The target is an oxidoreductase from Burkholderiaceae, possibly a single domain of it: MIHTDQPVRYGAGQYAQIAVPGHAVLADAPRCYSFACAPQPGGQTRLHFHVRRVPGGAFTEWLFEADRSGARVTLTAPLGAFGRTTGGGRPMVCVAGGSGLAPVKALLESMVDEPHVPDVTLFFGARTQADLYCIDEIEALAARWAGRFIFVPVLSNEPHGSPWSGHAGFCTEFLDAYCDVASSAFFLCGPPAMVDAVRDAVASRVSAAHIHFDRFLDQSTLQTEEI

The starting binder is a 120-residue nanobody (VHH): QVQLQESGGGLVQAGGSLRLSCAASGSTDSILYMGWYRQAPGKEREQVAGIYLFGATIYADSVKGRFTISRDNDTVYLQMNSLKPEDTAVYYCAAVDSAKMPLGLRIDYWGQGTQVTVSS

Predicted complex (target, then binder):
């Protein structure tokens, strides 16, 4: 448990970065942990995390090698663009690149059991077929989705002569084929160049209030006396 | 289970016009793309035109400005103007079903084809 001087407001699926001042590694290489407790109205000053010891993990080795109660840590929170932001009933257009698939998939998984879900188009931009991951999990999610679920993988560097029969290029080239841009809410996560390209492609048709993308920092860094 | 029924093929003189239709029936709610392909004797099947669920269209370079694809519910039309002898082929309706969740855009359903013959 980490105590903060100021309330931290977070949504489901958000996380924090934890650094250890003065630690040889952790001072400059913070570790990410998801919030373990449900968000409270008005935010919280007592933040809970589940931490499992990982052999060779700098933070978990530091944490478990001694009683760290009262230790100071630097907290950057909340992180993750996709808390309970759901697009307000609009059809959802999700654009994921590389490791940016994970936060988008987690958002959609948090919704799948709701009685009413919007139609979803999920773009997954990768270089080659070998870089596509979690495909079985996405197919299972789509099969459980009560609304329309369209999955659009797009490969930017797939070799010629490959058996790939899908889209080649960048996700921005295919937006109008698979969604009504003006009526949609956008959820973007991935390389900065991809995020910026999608934002620019839709900016004249979609209010900024309906464009959500990954951000690192909206909250002040905090210190705590207790773990 | 989607079935595609083409109609409107036939014989026409060069410079003439034809309009092809393709009616989709069965479980059509998940169709995200419908289009036309053609195959001349001894050649590979090639894309001619297509229309996506939200109205975006694509055309082969060889038909741009002469052919127009349009959609009315579960029926897709190909208006073919200024026909040339090289447009002679069997024309196939094709559809993509989002419920199949393909890793690439793969045609899930084909029609039986309709012959278009352009004489000079």
């Amino acid at each position: 448990m980490i105590h903060t001087d100021q309330p931290v407001r977070y949504g489901a699926g958000q996380y924090a970065q934890i650094a250890v001042p003065g630690h040889a590694v952790l001072a400059d290489a913070p570790r990410c942990y998801s919030f373990a407790c449900a968000p409270q109205p008005g935010g919280q000053t007592r933040l809970h995390f589940h931490v499992r010891r990982v052999p060779g993990g700098a933070f978990t080795e530091w944490l478990f090698e001694a009683d760290r109660s009262g230790a100071r840590v630097t907290l950057t929170a909340p992180l993750g663009a996709f808390g309970r932001t759901t697009g307000g009933g609009r059809p959802m257009v999700c654009v994921a690149g590389g490791s940016g698939l994970a936060p988008v998939k987690a958002l959609l998984e948090s919704m799948v059991d709701e009685p009413h879900v919007p139609d979803v188009t999920l773009f997954f931009g990768a270089r080659t077929q070998a870089d596509l991951y979690c495909i079985d999990e996405i197919e299972a999610l789509a099969a459980r989705w009560a609304g329309r679920f369209i999955f659009v993988p797009v490969l930017s560097n797939e070799p010629h002569g490959s058996p790939w029969s899908g889209h080649a290029g960048f996700c921005t080239e295919f937006l109008d084929a698979y969604c009504d841009v003006a009526s949609s809410a956008f959820f973007l996560c991935g390389p900065p160049a991809m995020v910026d390209a999608v934002r620019d492609a839709v900016a004249s048709r979609v209010s900024a209030a309906h464009i959500h993308f990954d951000r690192f920092l909206d909250q002040s860094t905090l210190q705590t006396e207790e773990i | 289970q989607v079935q595609l029924q083409e109609s409107g093929g036939g014989l026409v003189q060069a410079g003439g016009s034809l309009r092809l239709s393709c009616a989709a029936s069965g479980s059509t709610d998940s169709i995200l793309y419908m289009g036309w392909y053609r195959q001349a004797p001894g050649k590979e099947r090639e894309q001619v035109a297509g229309i996506y669920l939200f109205g975006a269209t694509i055309y082969a370079d060889s038909v741009k400005g002469r052919f127009t694809i349009s959609r009315d519910n579960d029926t897709v039309y190909l208006q073919m103007n200024s026909l040339k002898p090289e447009d002679t082929a069997v024309y196939y309706c094709a559809a993509v079903d989002s419920a199949k969740m393909p890793l690439g855009l793969r045609i899930d359903y084909w029609g039986q084809g309709t012959q278009v013959t352009v004489s000079s």

The site spans helices, strands and loops of the target. On one side, binder L32 in CDR1 and Y52, F54 and A56 in CDR2 gather around target A177 to D180, while binder L53 lies against target R148. On the other, CDR3 sets M101 against target E139, A142 and F151, and L103 against target I135 and W164.

Numbering is sequential along each chain rather than by an antibody scheme, and every residue named with a number above 120 is the target's. All structures and outcomes here are computed predictions, not measurements. Each round is compared with the baseline, the best design up to that point.

## Round 1

With L32→Q, F54→H and G104→K in place, the binder is predicted to underperform the starting baseline. L32 and F54 both rest on target Y178, and G104 only grazes target W164 to G166. The mutant cannot be placed reliably, so its contacts are unknown. Making the cover over Y178 more polar may be costly, though the lysine could also contribute. The baseline stays.

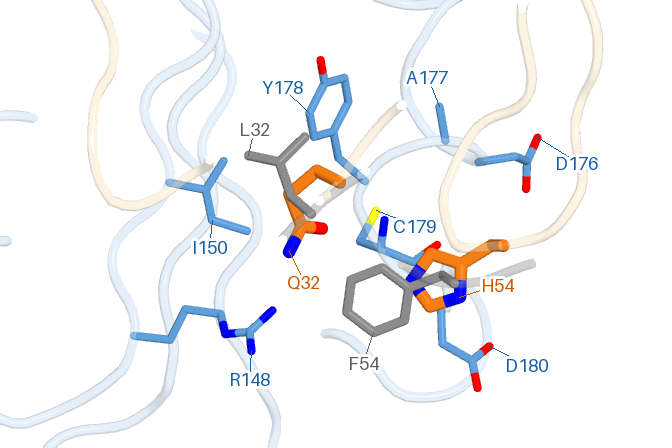
F54→H and L32→Q near target Y178, C179 and D180, with old side chains gray, new ones orange and target residues blue. Dashes in these pictures mark polar contacts in a single prediction; only those that persist from model to model count as bonds in the text.

## Round 2

Grafting L32→V, M101→L and G104→T onto the baseline improves its predicted grip on the target. V32 keeps target Y178 and adds I150, and T104 settles against target G166. L101 retains target E139 but leaves A142 and F151. Elsewhere, A56 gains target D176, P102 gains P153, and L103 trades I135 for Y178.

A compact, branched valine may fit well between I150 and Y178, but no mutation can be credited separately. All three carry forward.

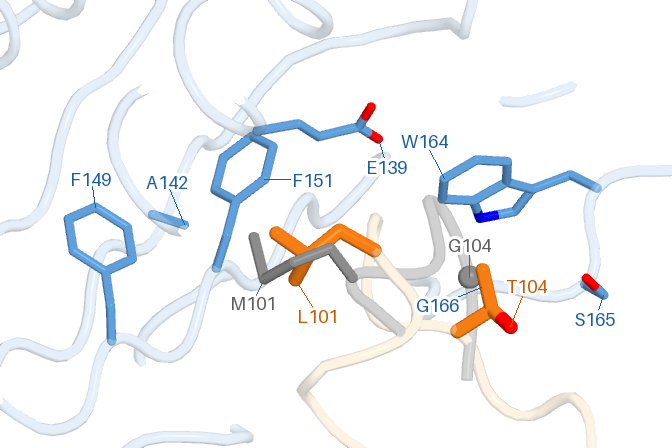
M101→L and G104→T with target E139, F151, S165 and G166.

## Round 3

Predicted binding after D29→F and P102→L improves greatly. In CDR3, P102 lies against target F151 and P153, whereas L102 reaches V152 and Y178. D29 only brushes target R148, and F29 finds no lasting contact. Binder S30 gains R148, and F54 and A56 gain A177, while L103 leaves Y178 and T104 leaves G166.

Leucine's longer nonpolar side chain and freer backbone may seat the loop better, although an indirect effect of F29 is possible. Both mutations enter the baseline.

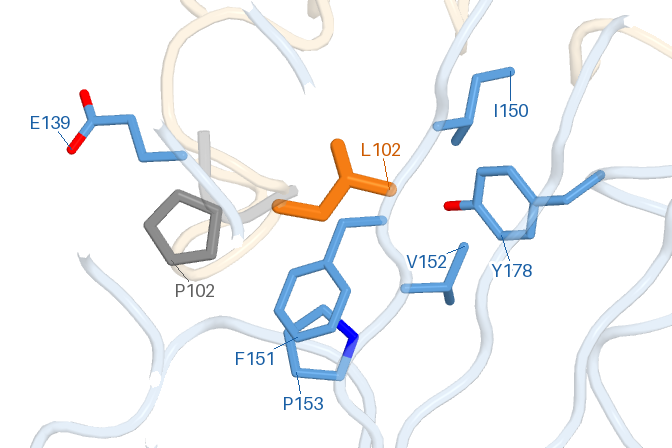
P102→L among target F151, V152, P153 and Y178.

## Round 4

If F54→Y, S98→G and L105→N are introduced, the prediction is impaired binding. Y54 keeps target Y178 to D180 but loses the packing and backbone hydrogen bond that F54 makes with A177. N105 hydrogen-bonds to target S165 but gives up leucine's contact with G166 and H167. G98, like serine, stays marginal.

F29 gains target G147 and R148, but S30, A56 and L102 lose R148, A177 and V152 respectively. The new contacts apparently fail to repay the lost packing, and the baseline stands.

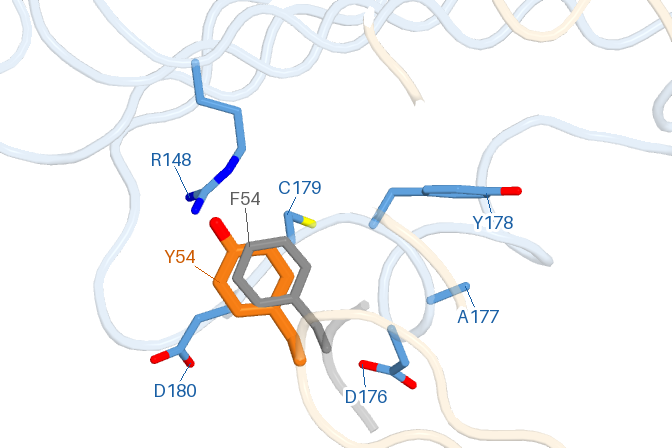
F54→Y beside target A177, Y178, C179 and D180.

## Round 5

Once V32→T, L103→F and L105→M are made, the modelled interaction is severely undermined. Threonine swaps a valine methyl for a hydroxyl and loses target I150. The larger F103 keeps target W164 but shifts from P153 toward L132 and I135, and M105 loses G166. F54 and A56 also slip off A177, and L102 off V152, suggesting a disturbance across the interface. None is kept.

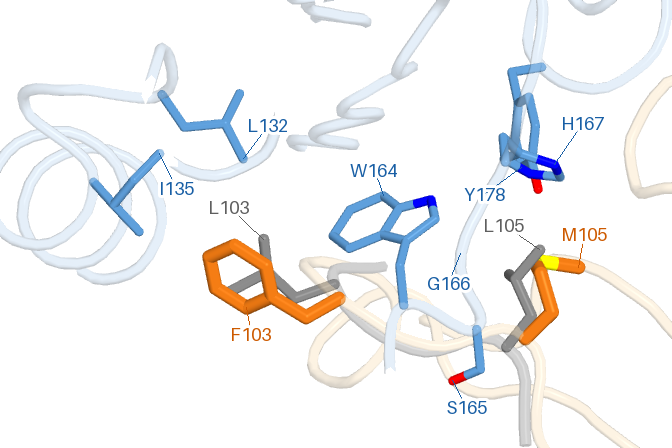
L103→F and L105→M with target L132, I135, W164 and H167.

## Round 6

With L53→F, L103→H and L105→Q in place, the binder is predicted to fall far short of the baseline. The original leucines cover target R148, P153 with W164, and G166 with H167, respectively. No dependable binding arrangement emerges for the mutant. Polar replacements in CDR3 plausibly weaken its nonpolar packing, but the bulkier F53 may share the blame. The baseline is unchanged.

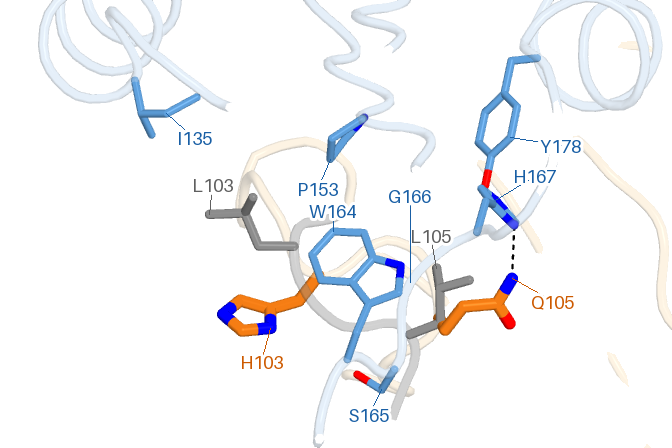
L103→H and L105→Q near target P153, W164, G166 and H167.

## Round 7

Grafting V32→L and Y52→F onto the baseline greatly loosens its predicted grip. L32 touches target Y178 but not I150, as in the starting design. Without the hydroxyl, F52 keeps target A177 and Y178 but loses H167. S30 and L53 leave R148 and F54 leaves A177, although F29 picks up R148 and L102 gains a backbone hydrogen bond with F151.

Shape seems to matter here as well as hydrophobicity. Both mutations are dropped.

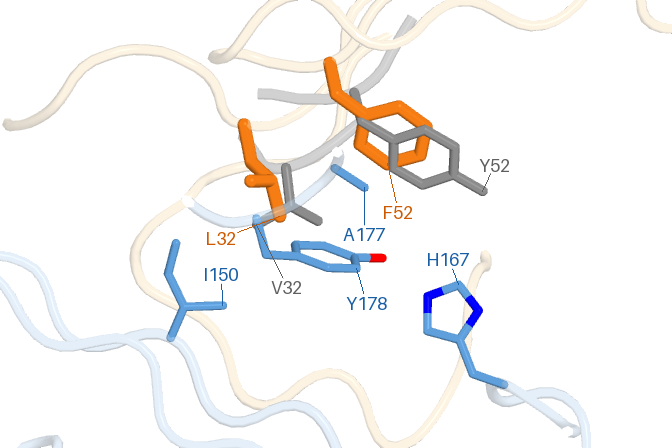
Y52→F and V32→L with target I150, H167, A177 and Y178.

## Round 8

Predicted binding after S30→R, L101→R and T104→V deteriorates sharply. R30 loses serine's contacts with target R148 and I150, perhaps through repulsion between the arginines. R101 might be expected to pair with target E139, yet it hardly reaches it and abandons F151. V104 lacks the hydroxyl of T104, and the hydrogen bond to target S165 disappears. Each mutation thus gives something up, and the baseline remains.

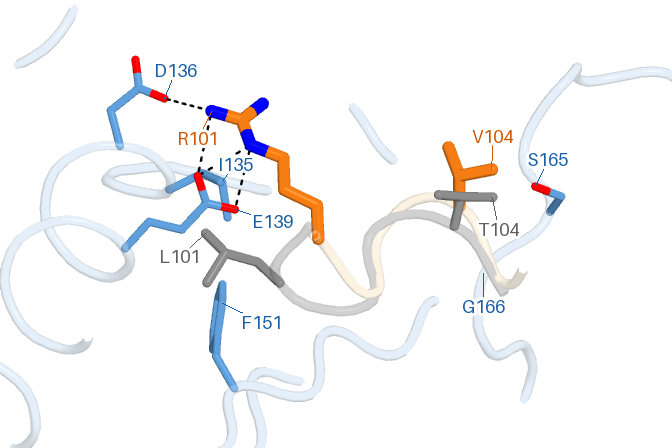
L101→R and T104→V near target E139, F151 and S165.

## Round 9

If S98→E and L101→S are introduced, the computed verdict is a large impairment. E98 engages more than serine does, lying against target I150 and hydrogen-bonding to the F151 backbone. S101 hydrogen-bonds to target E139 in place of leucine's packing on E139 and F151. F29 takes over R148 from S30, and T104 loses its bond to S165.

New hydrogen bonds must compete with water and may be a poor exchange for leucine's nonpolar surface. Neither mutation is retained.

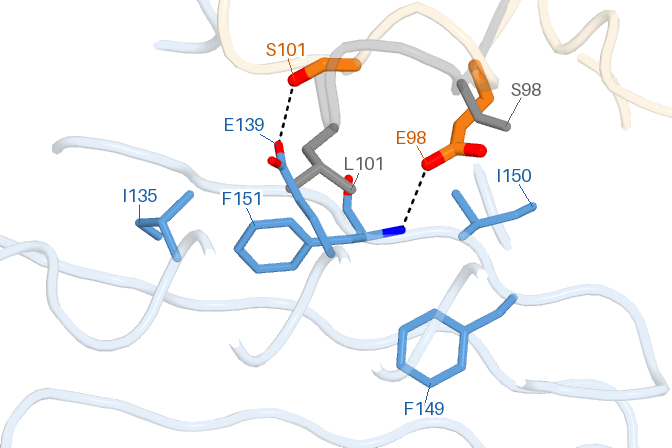
L101→S and S98→E with target E139, I150 and F151.

## Round 10

Once L101→Y and L103→S are made, the predicted interaction is much weaker. Y101 keeps target E139 and F151 and adds I135. S103 still touches target W164 and forms a backbone hydrogen bond with G166, but loses P153. Farther away, V32 leaves Y178, F54 leaves A177 and L102 leaves V152. Either the added bulk at 101 or the missing bulk at 103 could unseat the binder. The baseline holds.

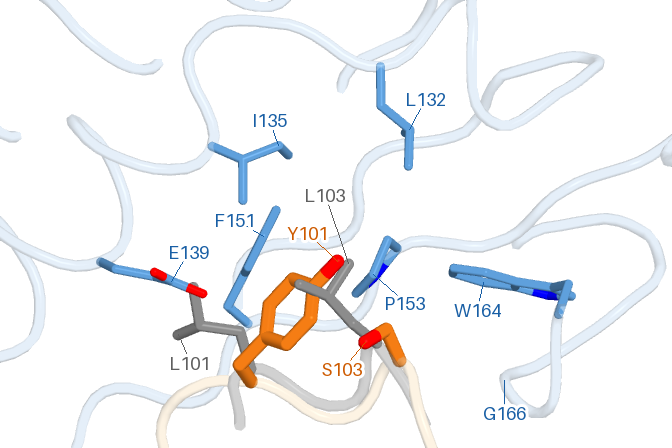
L101→Y and L103→S among target I135, E139, P153 and W164.

## Round 11

With S30→T, V32→I and F54→Y in place, the binder is predicted to trail the baseline by a wide margin. T30 and Y54 both hydrogen-bond to target R148. However, T30 loses I150, I32 loses Y178, and Y54 again lacks the packing and backbone bond with A177. Each side chain grows only slightly, which suggests little spare room in this region. The mutations are discarded.

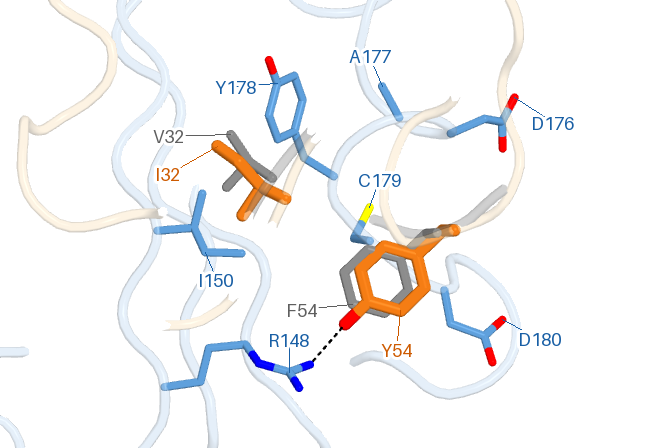
F54→Y and V32→I beside target R148, I150, A177 and Y178.

## Round 12

Grafting S30→P, V32→F and L101→V onto the baseline loosens its modelled grip drastically. S30 and V32 share target I150 in the baseline, and L101 spans E139 and F151. The mutant's placement is too uncertain for contacts to explain the result. Proline could constrain CDR1, phenylalanine could crowd it, and valine could be too short at 101. None carries forward.

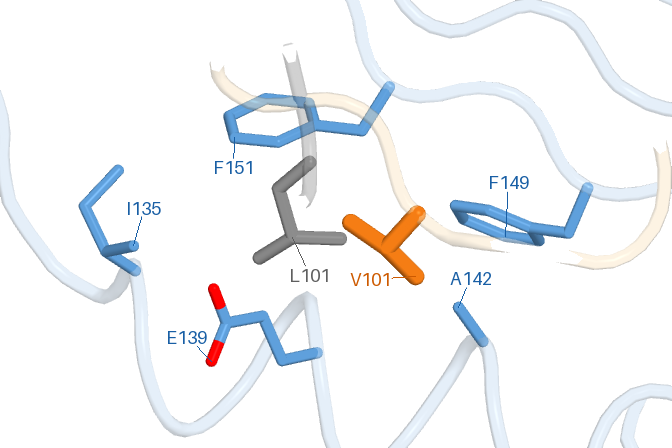
L101→V near target E139, A142 and F151.

## Round 13

Predicted binding after V32→M, T104→H and L105→H deteriorates greatly. M32 preserves contact with target I150 and Y178. Both histidines forfeit their predecessors' hydrogen bonds with target S165, and H105 keeps H167 but not G166. S30, F54 and L102 also lose R148, A177 and V152 respectively. Release of the S165 loop is a plausible cause, though M32 may contribute. The baseline stays.

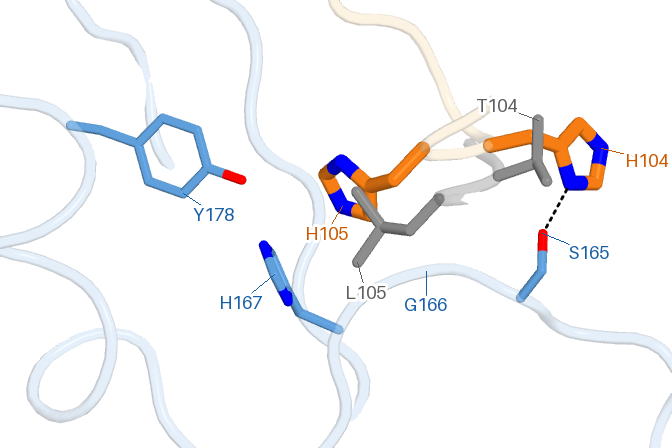
L105→H and T104→H along target S165, G166 and H167.

## Round 14

If A56→L and S98→M are introduced, the prediction is essentially no change in binding. L56 adds target D176 to alanine's contact with A177, and M98 reaches R148 where serine only skims F149. F29 also gains R148, while S30 loses it and L102 loses V152. Gains and losses may cancel, and the baseline is retained.

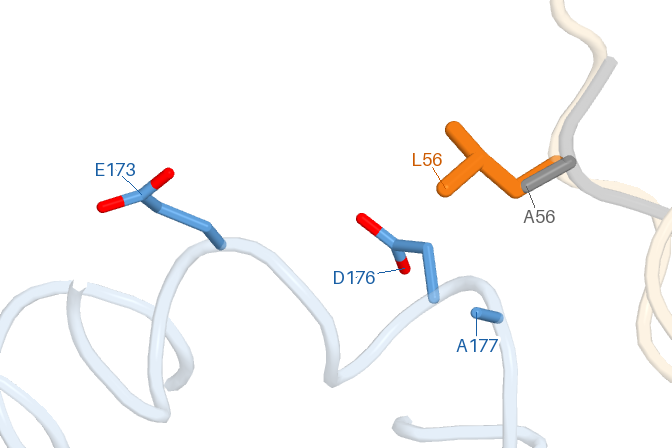
A56→L beside target E173, D176 and A177.

## Round 15

Once L53→I, V96→I and R106→E are made, the predicted interaction is strengthened. L53 lies against target R148, whereas I53 joins V32 on I150 and Y178. Position 96 makes no steady contact with either side chain, and position 106 only grazes target S165 before and after.

Better cover of the nonpolar patch by I53 is the most visible explanation, but effects of I96 on the fold or E106 on charge cannot be separated from it. All three are kept.

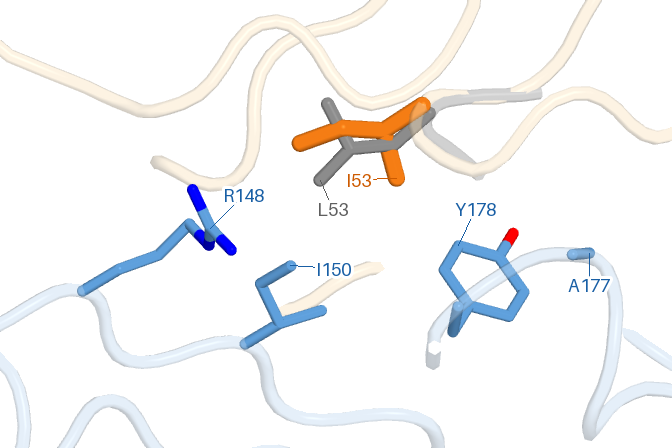
L53→I with target R148, I150, A177 and Y178.

## The resulting design

The best design comes from round 15: QVQLQESGGGLVQAGGSLRLSCAASGSTFSIVYMGWYRQAPGKEREQVAGIYIFGATIYADSVKGRFTISRDNDTVYLQMNSLKPEDTAVYYCAAIDSAKLLLTLEIDYWGQGTQVTVSS

It carries D29→F, L32→V, L53→I, V96→I, M101→L, P102→L, G104→T and R106→E. Its interface is modelled with confidence, and it is predicted to bind far better than the starting design.

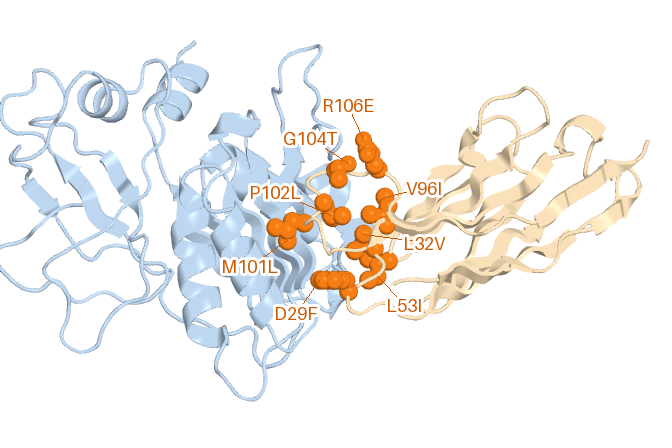
The whole final complex, with the target pale blue, the binder pale orange and side chains that differ from the start as orange spheres.

## What the target wants

The predictions favor closely fitted, largely nonpolar cover around target Y178, supplied by binder V32, Y52, I53, F54 and L102. Compact branched side chains at 32 and 53 also reach target I150, leucine at 102 reaches V152, and phenylalanine at 54 accommodates a backbone hydrogen bond with A177. A small serine at 30 sits against R148.

In CDR3, they favor leucine at 101 against target E139 and F151, at 103 against P153 and W164, and at 105 against G166 and H167. T104 and the backbone of L105 hydrogen-bond to target S165. Binder positions 56 and 98 appear to tolerate larger nonpolar residues, without benefit.

The predictions disfavor polar or charged replacements for the CDR3 leucines, aromatic bulk at 101 or 103, tyrosine at 54, and larger or more polar residues than valine at 32. Because the mutations come in groups, these preferences are inferences, but trading fitted packing for new hydrogen bonds repeatedly accompanies weaker predicted binding.